Mutating a nanobody against Salinisphera PilT

An aspartate on a helix, with leucines and a valine close by, is the most distinctive residue of this site on the twitching motility protein PilT from Salinisphera. It puts a negative charge right beside a nonpolar patch. All structures and changes in binding described here are computed, and none has been checked by experiment.

Target sequence: MIIVDTNVIVAGLITHNPAAPTARLLDAVVSGQVRPLLSAALLDEYRAALLRPKIRKLHGLGEAQIDELLARIVHHAMWREPAASGSSAPDKGDNHLWDMLYAEPAATLVTGDLRLLDTPPFEARVVRVQDYDPDPH

Starting nanobody: QVQLVESGGGLVQSGDSLRLSCTASGRSIGVYRVGWYRQAPGKRRELVADISPDGSTNYADSVKGRFTISRDNTKDTVYLQMNSLKPEDTAVYYCNAKNRRVSADYWGKGTQVTVSS

Predicted starting complex, target first:
Amino acid sequence: MIIVDTNVIVAGLITHNPAAPTARLLDAVVSGQVRPLLSAALLDEYRAALLRPKIRKLHGLGEAQIDELLARIVHHAMWREPAASGSSAPDKGDNHLWDMLYAEPAATLVTGDLRLLDTPPFEARVVRVQDYDPDPH
Amino acid sequence: QVQLVESGGGLVQSGDSLRLSCTASGRSIGVYRVGWYRQAPGKRRELVADISPDGSTNYADSVKGRFTISRDNTKDTVYLQMNSLKPEDTAVYYCNAKNRRVSADYWGKGTQVTVSS
């Protein structure tokens, strides 16, 4: 089971290299080869980040195309709405990721955020994308 | 939305060269597969060449060795260098940009290339 942090989705969409670990993971999630855990909070975060003007400039997609992309991810995702865990992430905006990890202790969070990588809650698996993808280029 | 503008078309003689440009405005096309298509009167539109975001290229057999596609993502521009032009290359040339993950498919209005014998 995997939780994909927003920064990984963004990196996968904007890279020009389809062999990059983020691009490969995004492709796998969009195709259903990998089925991520997802919540309303995480989905809202994806949409907000991908529609930021600076990010839109990099991927060149409009709101309708972003909604299409997200719909494909939602179609394959395993939906979870965790209760509040009482645990605080390094950034309070990421508390929903901690709540998910507490609800699904066997899950792995994939992120590029060093603060999340350095301070996982309990013994949760929090890894970089390159450490999740065993098929490098 | 992405707007594509082709330029560089014209009337030339057999054996001449032309360089077509396709410039995007609005948003970056660096993550798009960009292709050149052409349509002669009474014919179906056909792929001439395309270039992937990573720089990989593909060509129709009829243009291999004569045409070269390239991209400059800093200018959001894709080029088609057309050498050794033949009357059979006469067509309206269209630029197209596609994203591999979503139904993002943008077309330019086209530029006329006419090759006289």
């Amino acid at each position: 089971m995997i939780i994909v942090d927003t920064n990984v989705i963004v990196a996968g969409l904007i890279t020009h290299n389809p062999a990059a670990p983020t691009a490969r993971l995004l492709d796998a999630v969009v195709s259903g080869q990998v089925r991520p855990l997802l919540s309303a909070a995480l989905l809202d975060e994806y949409r907000a980040a991908l529609l930021r003007p600076k990010i839109r400039k990099l991927h060149g997609l409009g709101e309708a195309q972003i909604d299409e992309l997200l719909a494909r991810i939602v179609h394959h995702a395993m939906w979870r709405e965790p209760a509040a865990s009482g645990s605080s992430a390094p950034d309070k905006g990421d508390n929903h990721l901690w709540d998910m990890l507490y609800a699904e202790p066997a899950a792995t969070l994939v992120t590029g955020d060093l603060r999340l990588l350095d301070t996982p809650p309990f013994e949760a698996r929090v890894v970089r994308v390159q450490d999740y993808d065993p098929d490098p280029h | 939305q992405v707007q594509l503008v082709e330029s560089g078309g014209g009337l030339v003689q057999s054996g001449d060269s032309l360089r077509l440009s396709c410039t995007a405005s609005g948003r970056s096309i660096g993550v798009y597969r960009v292709g050149w298509y052409r349509q002669a009167p009474g014919k179906r539109r056909e792929l001439v060449a395309d270039i992937s975001p990573d720089g990989s290229t593909n060509y129709a057999d009829s243009v291999k060795g004569r045409f070269t596609i390239s991209r400059d993502n800093t200018k959001d521009t894709v080029y088609l260098q057309m050498n050794s032009l033949k009357p059979e290359d006469t067509a309206v040339y269209y630029c197209n940009a596609k994203n591999r993950r979503v139904s993002a498919d943008y077309w330019g209005k086209g530029t006329q290339v006419t090759v006289s014998s």

Numbering runs sequentially along each chain and follows no antibody scheme. The aspartate is target D27, which initially forms salt bridges with R100 and R101 in the binder's CDR3. The next binder residues, V102 and S103, meet the target helix carrying Q65, E68 and L69. CDR1 lies along the target's K57 to G60 stretch, and CDR2 rests against its H16 and P18. The starting nanobody is the first running best.

1. R100K is expected to be a weaker binder than the start. The CDR3 arginine lies against target P18 while pairing with D27, and the lysine variant cannot be placed reliably. Lysine keeps the charge, so arginine's reach or flat guanidinium group may matter in this version of the loop.

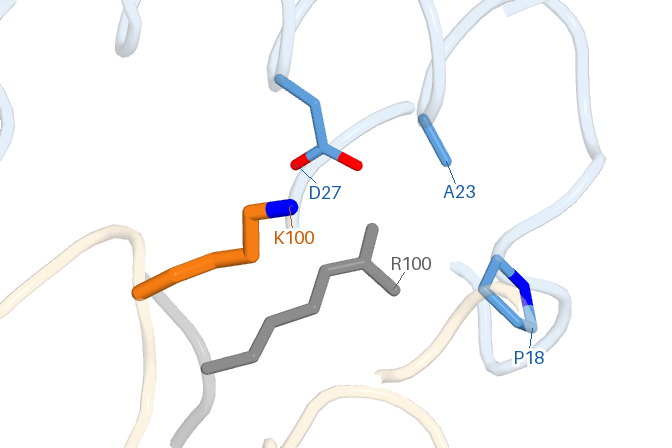
R100K near target P18, A23 and D27, with the old side chain in gray, the new one in orange and target residues in blue. Only one of the repeated predictions is pictured each time, with dashes for its possible hydrogen bonds; the text follows the consensus of the predictions, so the two can differ.

2. R27Q+Y32F+R100L gives a predicted loss. Glutamine removes a CDR1 positive charge near target R56, phenylalanine lacks the hydroxyl with which binder Y32 bonds to the target G60 backbone, and leucine cannot form a salt bridge with target D27. No dependable pose emerges, and the effects cannot be separated.

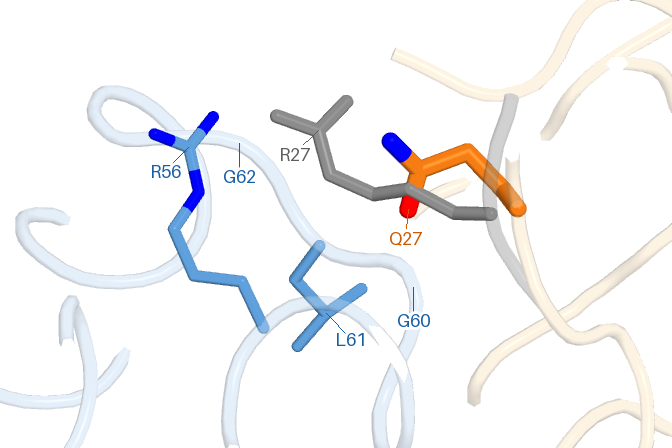
R27Q beside target R56, G60, L61 and G62.

3. With R100P, predicted affinity is lower. Proline gives up the charge that pairs with target D27 and also constrains the CDR3 backbone. Either could hurt, although the modelled complex is too uncertain to tell.

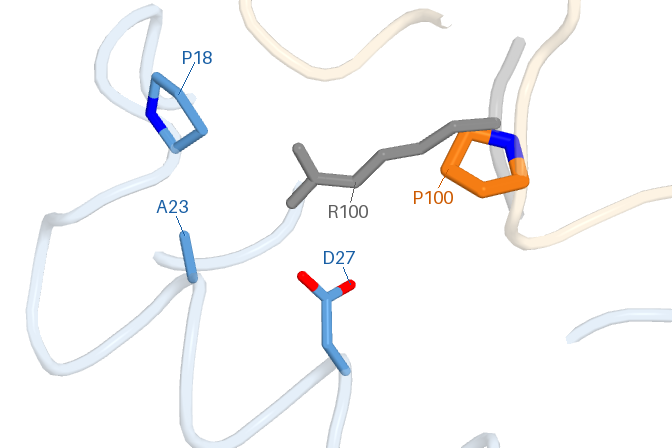
R100P with target P18, A23 and D27.

4. N99I brings a large predicted loss. This CDR3 asparagine rests against target L61, so a hydrophobic replacement looks reasonable, yet the variant has no well-defined binding position. The contact does not explain the result, though a beta-branched side chain might disturb the loop's shape.

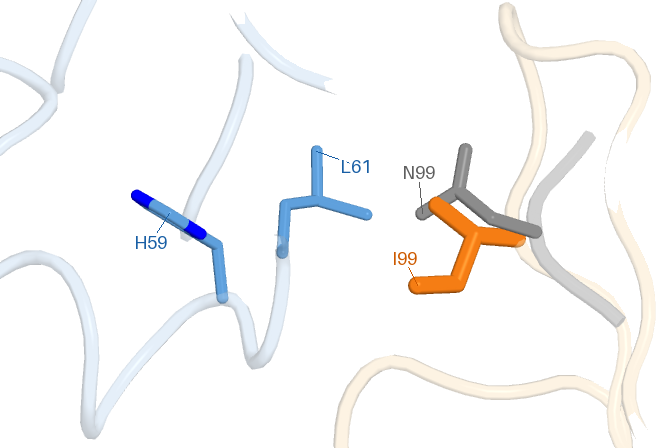
N99I next to target H59 and L61.

5. G30S+V31A+S103I is expected to be a much weaker binder. Alanine shortens a CDR1 side chain that touches target I14 and H59, isoleucine removes the hydroxyl bonded to target E68, and serine adds bulk near target H16. Any of these could contribute, and the new contacts are uncertain.

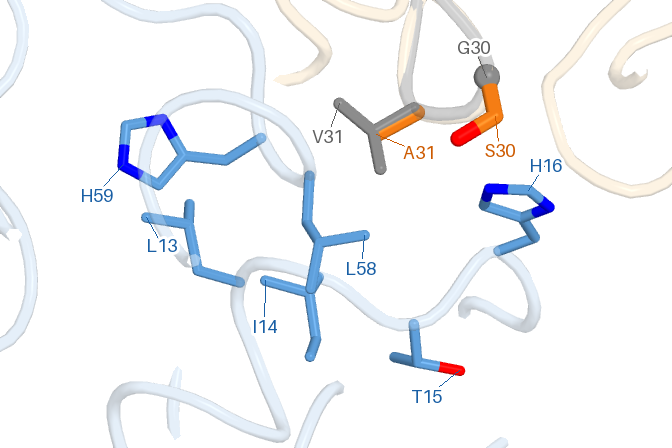
V31A and G30S, laid onto the earlier design's pose, near target I14, H16 and H59.

6. G30H lowers predicted affinity. The CDR1 glycine only grazes target H16, and the histidine variant finds no convincing fit. With so little contact to lose, the cost may come from crowding or from losing glycine's backbone freedom.

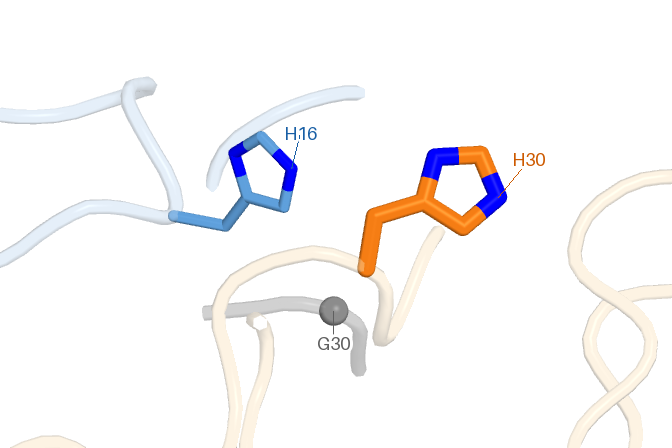
G30H beside target H16.

7. For R27V+R101K+V102I, the predicted loss is large. Besides pairing with target D27, binder R101 hydrogen bonds to the backbone of target G12 and A23 and lies against L26 and L69. Lysine is unlikely to reproduce that network, and isoleucine could crowd the space binder V102 occupies among target L61, Q65, E68 and L69. Without a trustworthy pose, none of the three mutations can be singled out.

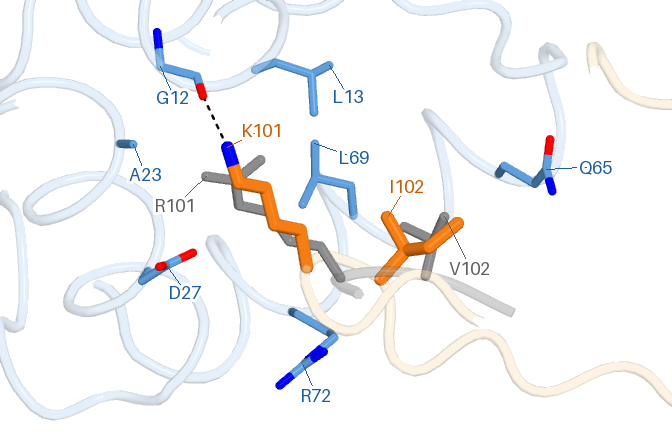
R101K and V102I among target G12, A23, D27, Q65 and L69.

8. R27K+G30T+R100Y has much lower predicted affinity. Tyrosine removes the charge facing target D27, while threonine puts a branched side chain in place of the CDR1 glycine. Both positions have already suffered from single mutations, which makes them plausible causes, but this complex is not modelled with confidence.

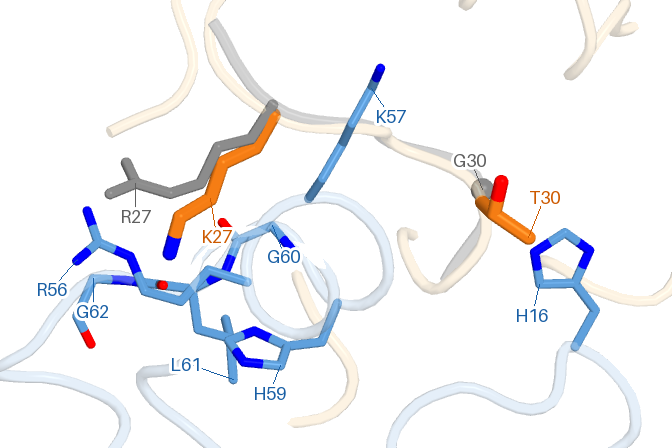
R27K and G30T, laid onto the earlier design's pose, near target H16, R56 and G60.

9. R27K alone leaves predicted affinity about the same. Like arginine, lysine touches target G60 and holds a positive charge close to target R56. New packing of binder V2 against target G60 and binder S28 against target L58 brings no clear benefit, so the start remains the running best.

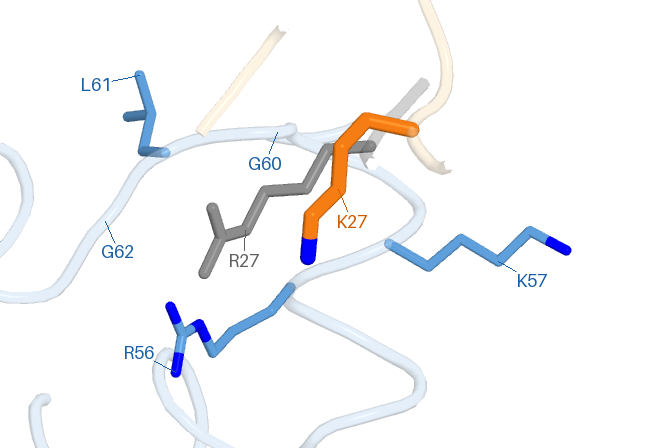
R27K near target R56, K57 and G60.

10. G30R is a predicted loss. A long, charged side chain replaces the glycine at the edge of target H16, and the binder's placement becomes unclear. Together with the histidine result, this suggests that the starting CDR1 has little tolerance for bulk here.

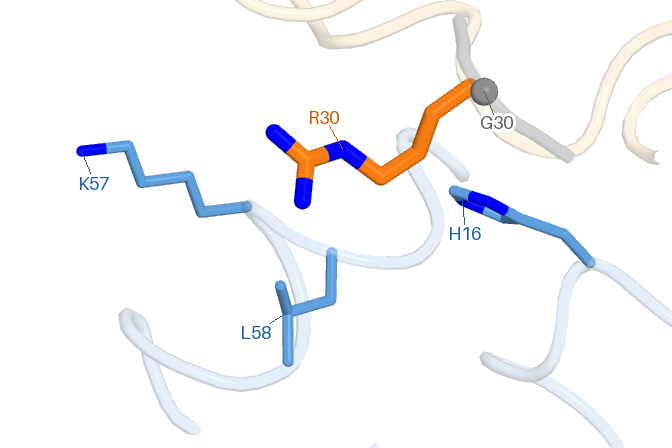
G30R with target H16, K57 and L58.

11. V31N+R100K+R101W is expected to be a stronger binder and becomes the running best. W101 gives up arginine's salt bridge and its bonds to target G12 and A23, but it hydrogen bonds to target D27 and keeps the backbone bond to R72. Its packing now covers target L13, D27 and V30 as well as L26 and L69. An indole suits such a spot, offering a broad nonpolar face and an NH for the aspartate. Binder N31 trades packing for a bond to the target T15 backbone, and K100 keeps the salt bridge with target D27.

Elsewhere, binder S28 and D76 gain contacts with target H16, S28 and Y32 lose their bonds to target K57 and G60 respectively, and binder R27 is no longer close to target R56. Tryptophan is a tempting explanation, but no design isolates it. All three mutations carry forward, including R100K, which is a predicted loss on its own.

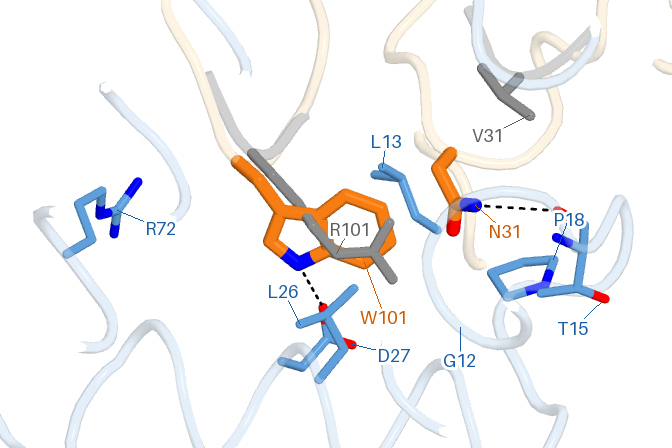
R101W and V31N among target L13, T15, L26, D27 and R72.

12. R27T gives a large predicted gain and is kept. In the running best, this arginine only brushes target K57, L58 and G60, whereas threonine hydrogen bonds to the target H59 backbone. Binder S28 and N31 gain bonds to the backbone of target I14 and L13, although binder Y106 loses one to G60. A short polar residue may let CDR1 settle more snugly. Relief of repulsion is a less likely reason, since the close approach to target R56 is already gone.

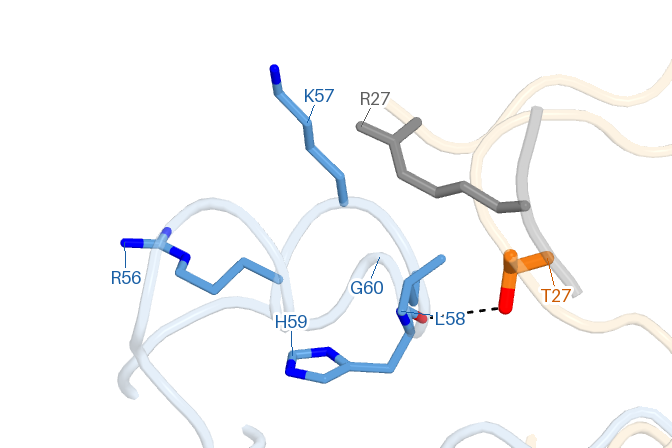
R27T along target R56, K57, L58, H59 and G60.

13. With G26D, predicted affinity is higher, making this the new running best. The CDR1 glycine's backbone bond to target G60 disappears, and aspartate makes only light contact with target K57 and L58. Binder Q1 now bonds to the G60 backbone, T27 switches from target H59 to K57, and S28 gains a backbone bond with target L58, while N31 loses its bond to target T15. The benefit may come from this rearrangement, as no salt bridge to K57 appears.

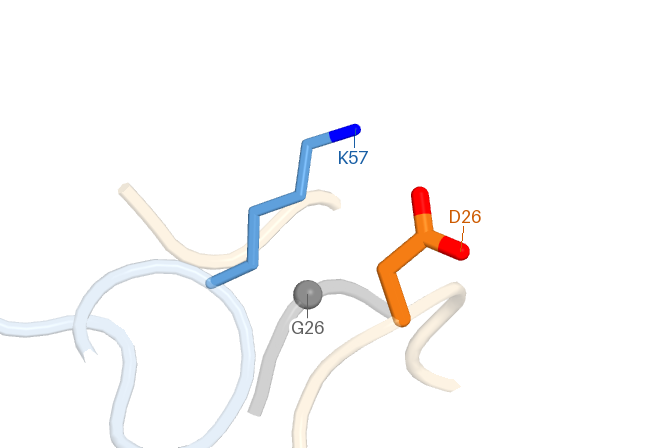
G26D beside target K57.

14. A104P is expected to be a much weaker binder. The CDR3 alanine hardly meets target L61 and Q65, and proline just skims Q65. However, neighboring binder S103 loses its backbone and side-chain hydrogen bonds to target E68. The rigid ring probably pulls that part of the loop out of alignment.

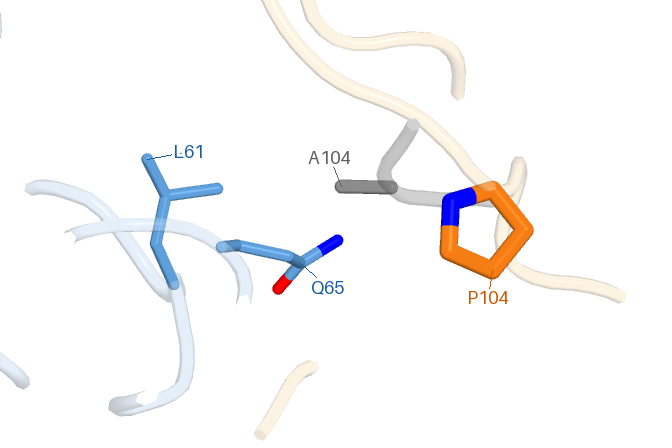
A104P near target L61 and Q65.

15. T27N makes little difference to predicted affinity, so threonine stays. Asparagine bonds to the target K57 backbone just as threonine does, suggesting that either small polar side chain can serve. Binder D26 gains packing against K57, while binder N73 loses a backbone bond to target H16.

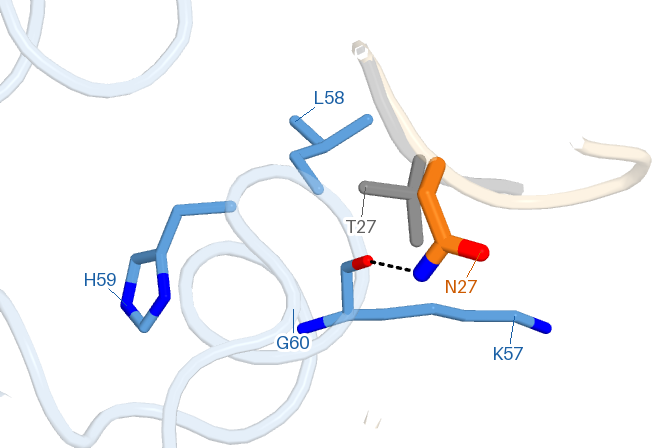
T27N with target K57, L58, H59 and G60.

16. Y106V produces a large predicted loss. In the current running best, this CDR3 tyrosine again bonds to the target G60 backbone, whereas valine makes no stable contact. The binder shifts: its Q1 and V2 leave G60, and T27 loses its bond to target K57. New bonds from binder N31 to target I14, H16 and L58 do not compensate. Tyrosine's reach seems to help hold the binder's orientation.

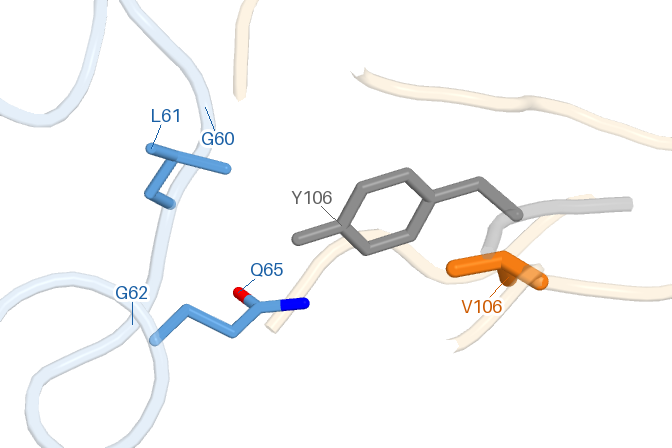
Y106V near target G60, L61, G62 and Q65.

17. P53S is predicted to bind about as well as the running best and is not kept. Serine rests against target P18 just as proline does, so this CDR2 contact apparently does not require the ring.

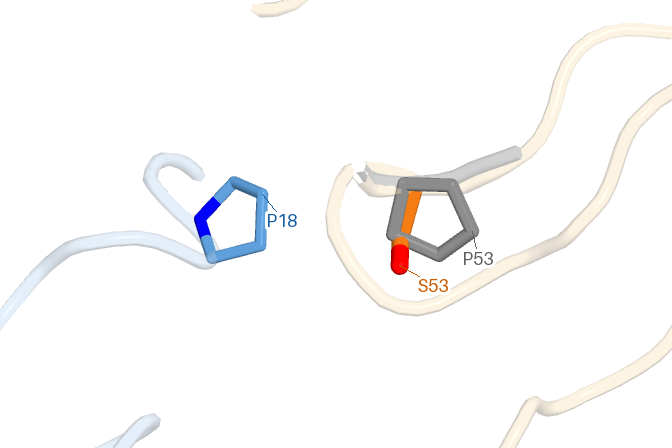
P53S beside target P18.

18. For Y32E+S103A+A104R, predicted affinity is much lower. Glutamate replaces a tyrosine now bonded to the target H59 backbone, alanine removes the hydroxyl that engages target E68, and arginine adds bulk and charge near target L61 and Q65. The variant has no reliable pose, and the loss cannot be assigned to one mutation.

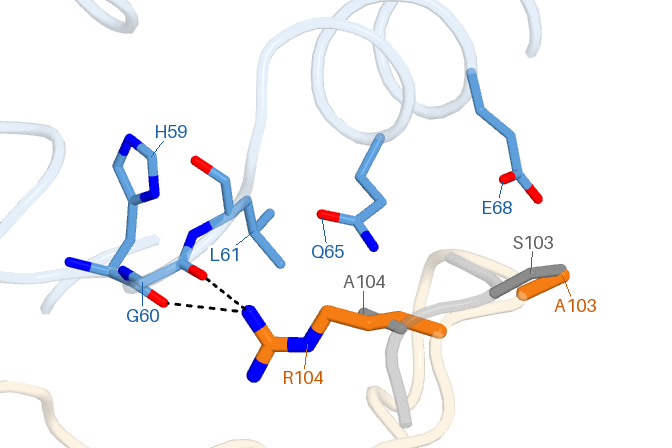
A104R and S103A near target L61, Q65 and E68.

The best overall is design 13, which carries G26D+R27T+V31N+R100K+R101W. Its interface is modelled with confidence, and it is expected to be a much stronger binder than the start.

Final sequence: QVQLVESGGGLVQSGDSLRLSCTASDTSIGNYRVGWYRQAPGKRRELVADISPDGSTNYADSVKGRFTISRDNTKDTVYLQMNSLKPEDTAVYYCNAKNKWVSADYWGKGTQVTVSS

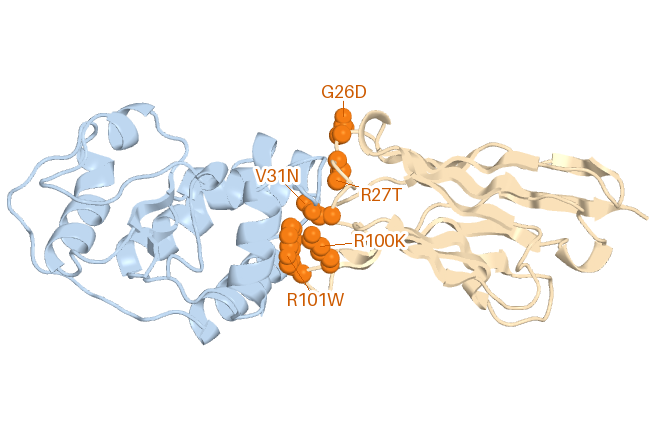
The whole final complex, with the target in pale blue, the binder in pale orange and the side chains that differ from the start as orange spheres.

For this target, the predictions favor a CDR3 that satisfies both the aspartate and the nonpolar patch beside it. Binder W101 covers target L13, L26, V30 and L69 while bonding to D27, and a positive residue at binder position 100 supplies the salt bridge. Lysine there is supported only in the company of N31 and W101. Around them, keep binder N99 and V102 against target L61, the S103 hydroxyl and backbone on target E68, and Y106 reaching target G60.

In CDR1, the predictions favor short polar side chains that bond to exposed target backbone: threonine or asparagine at 27, alongside D26, S28 and N31, with Y32 reaching target H59. CDR2 position 53 accepts proline or serine. They disfavor proline at binder positions 100 and 104, isoleucine at 99, valine at 106 and, at least in the starting design, bulky replacements for G30. Binder G30 and A104 make very little contact themselves, yet mutating them lowers predicted affinity, so a residue that scarcely touches the target is not necessarily free to change.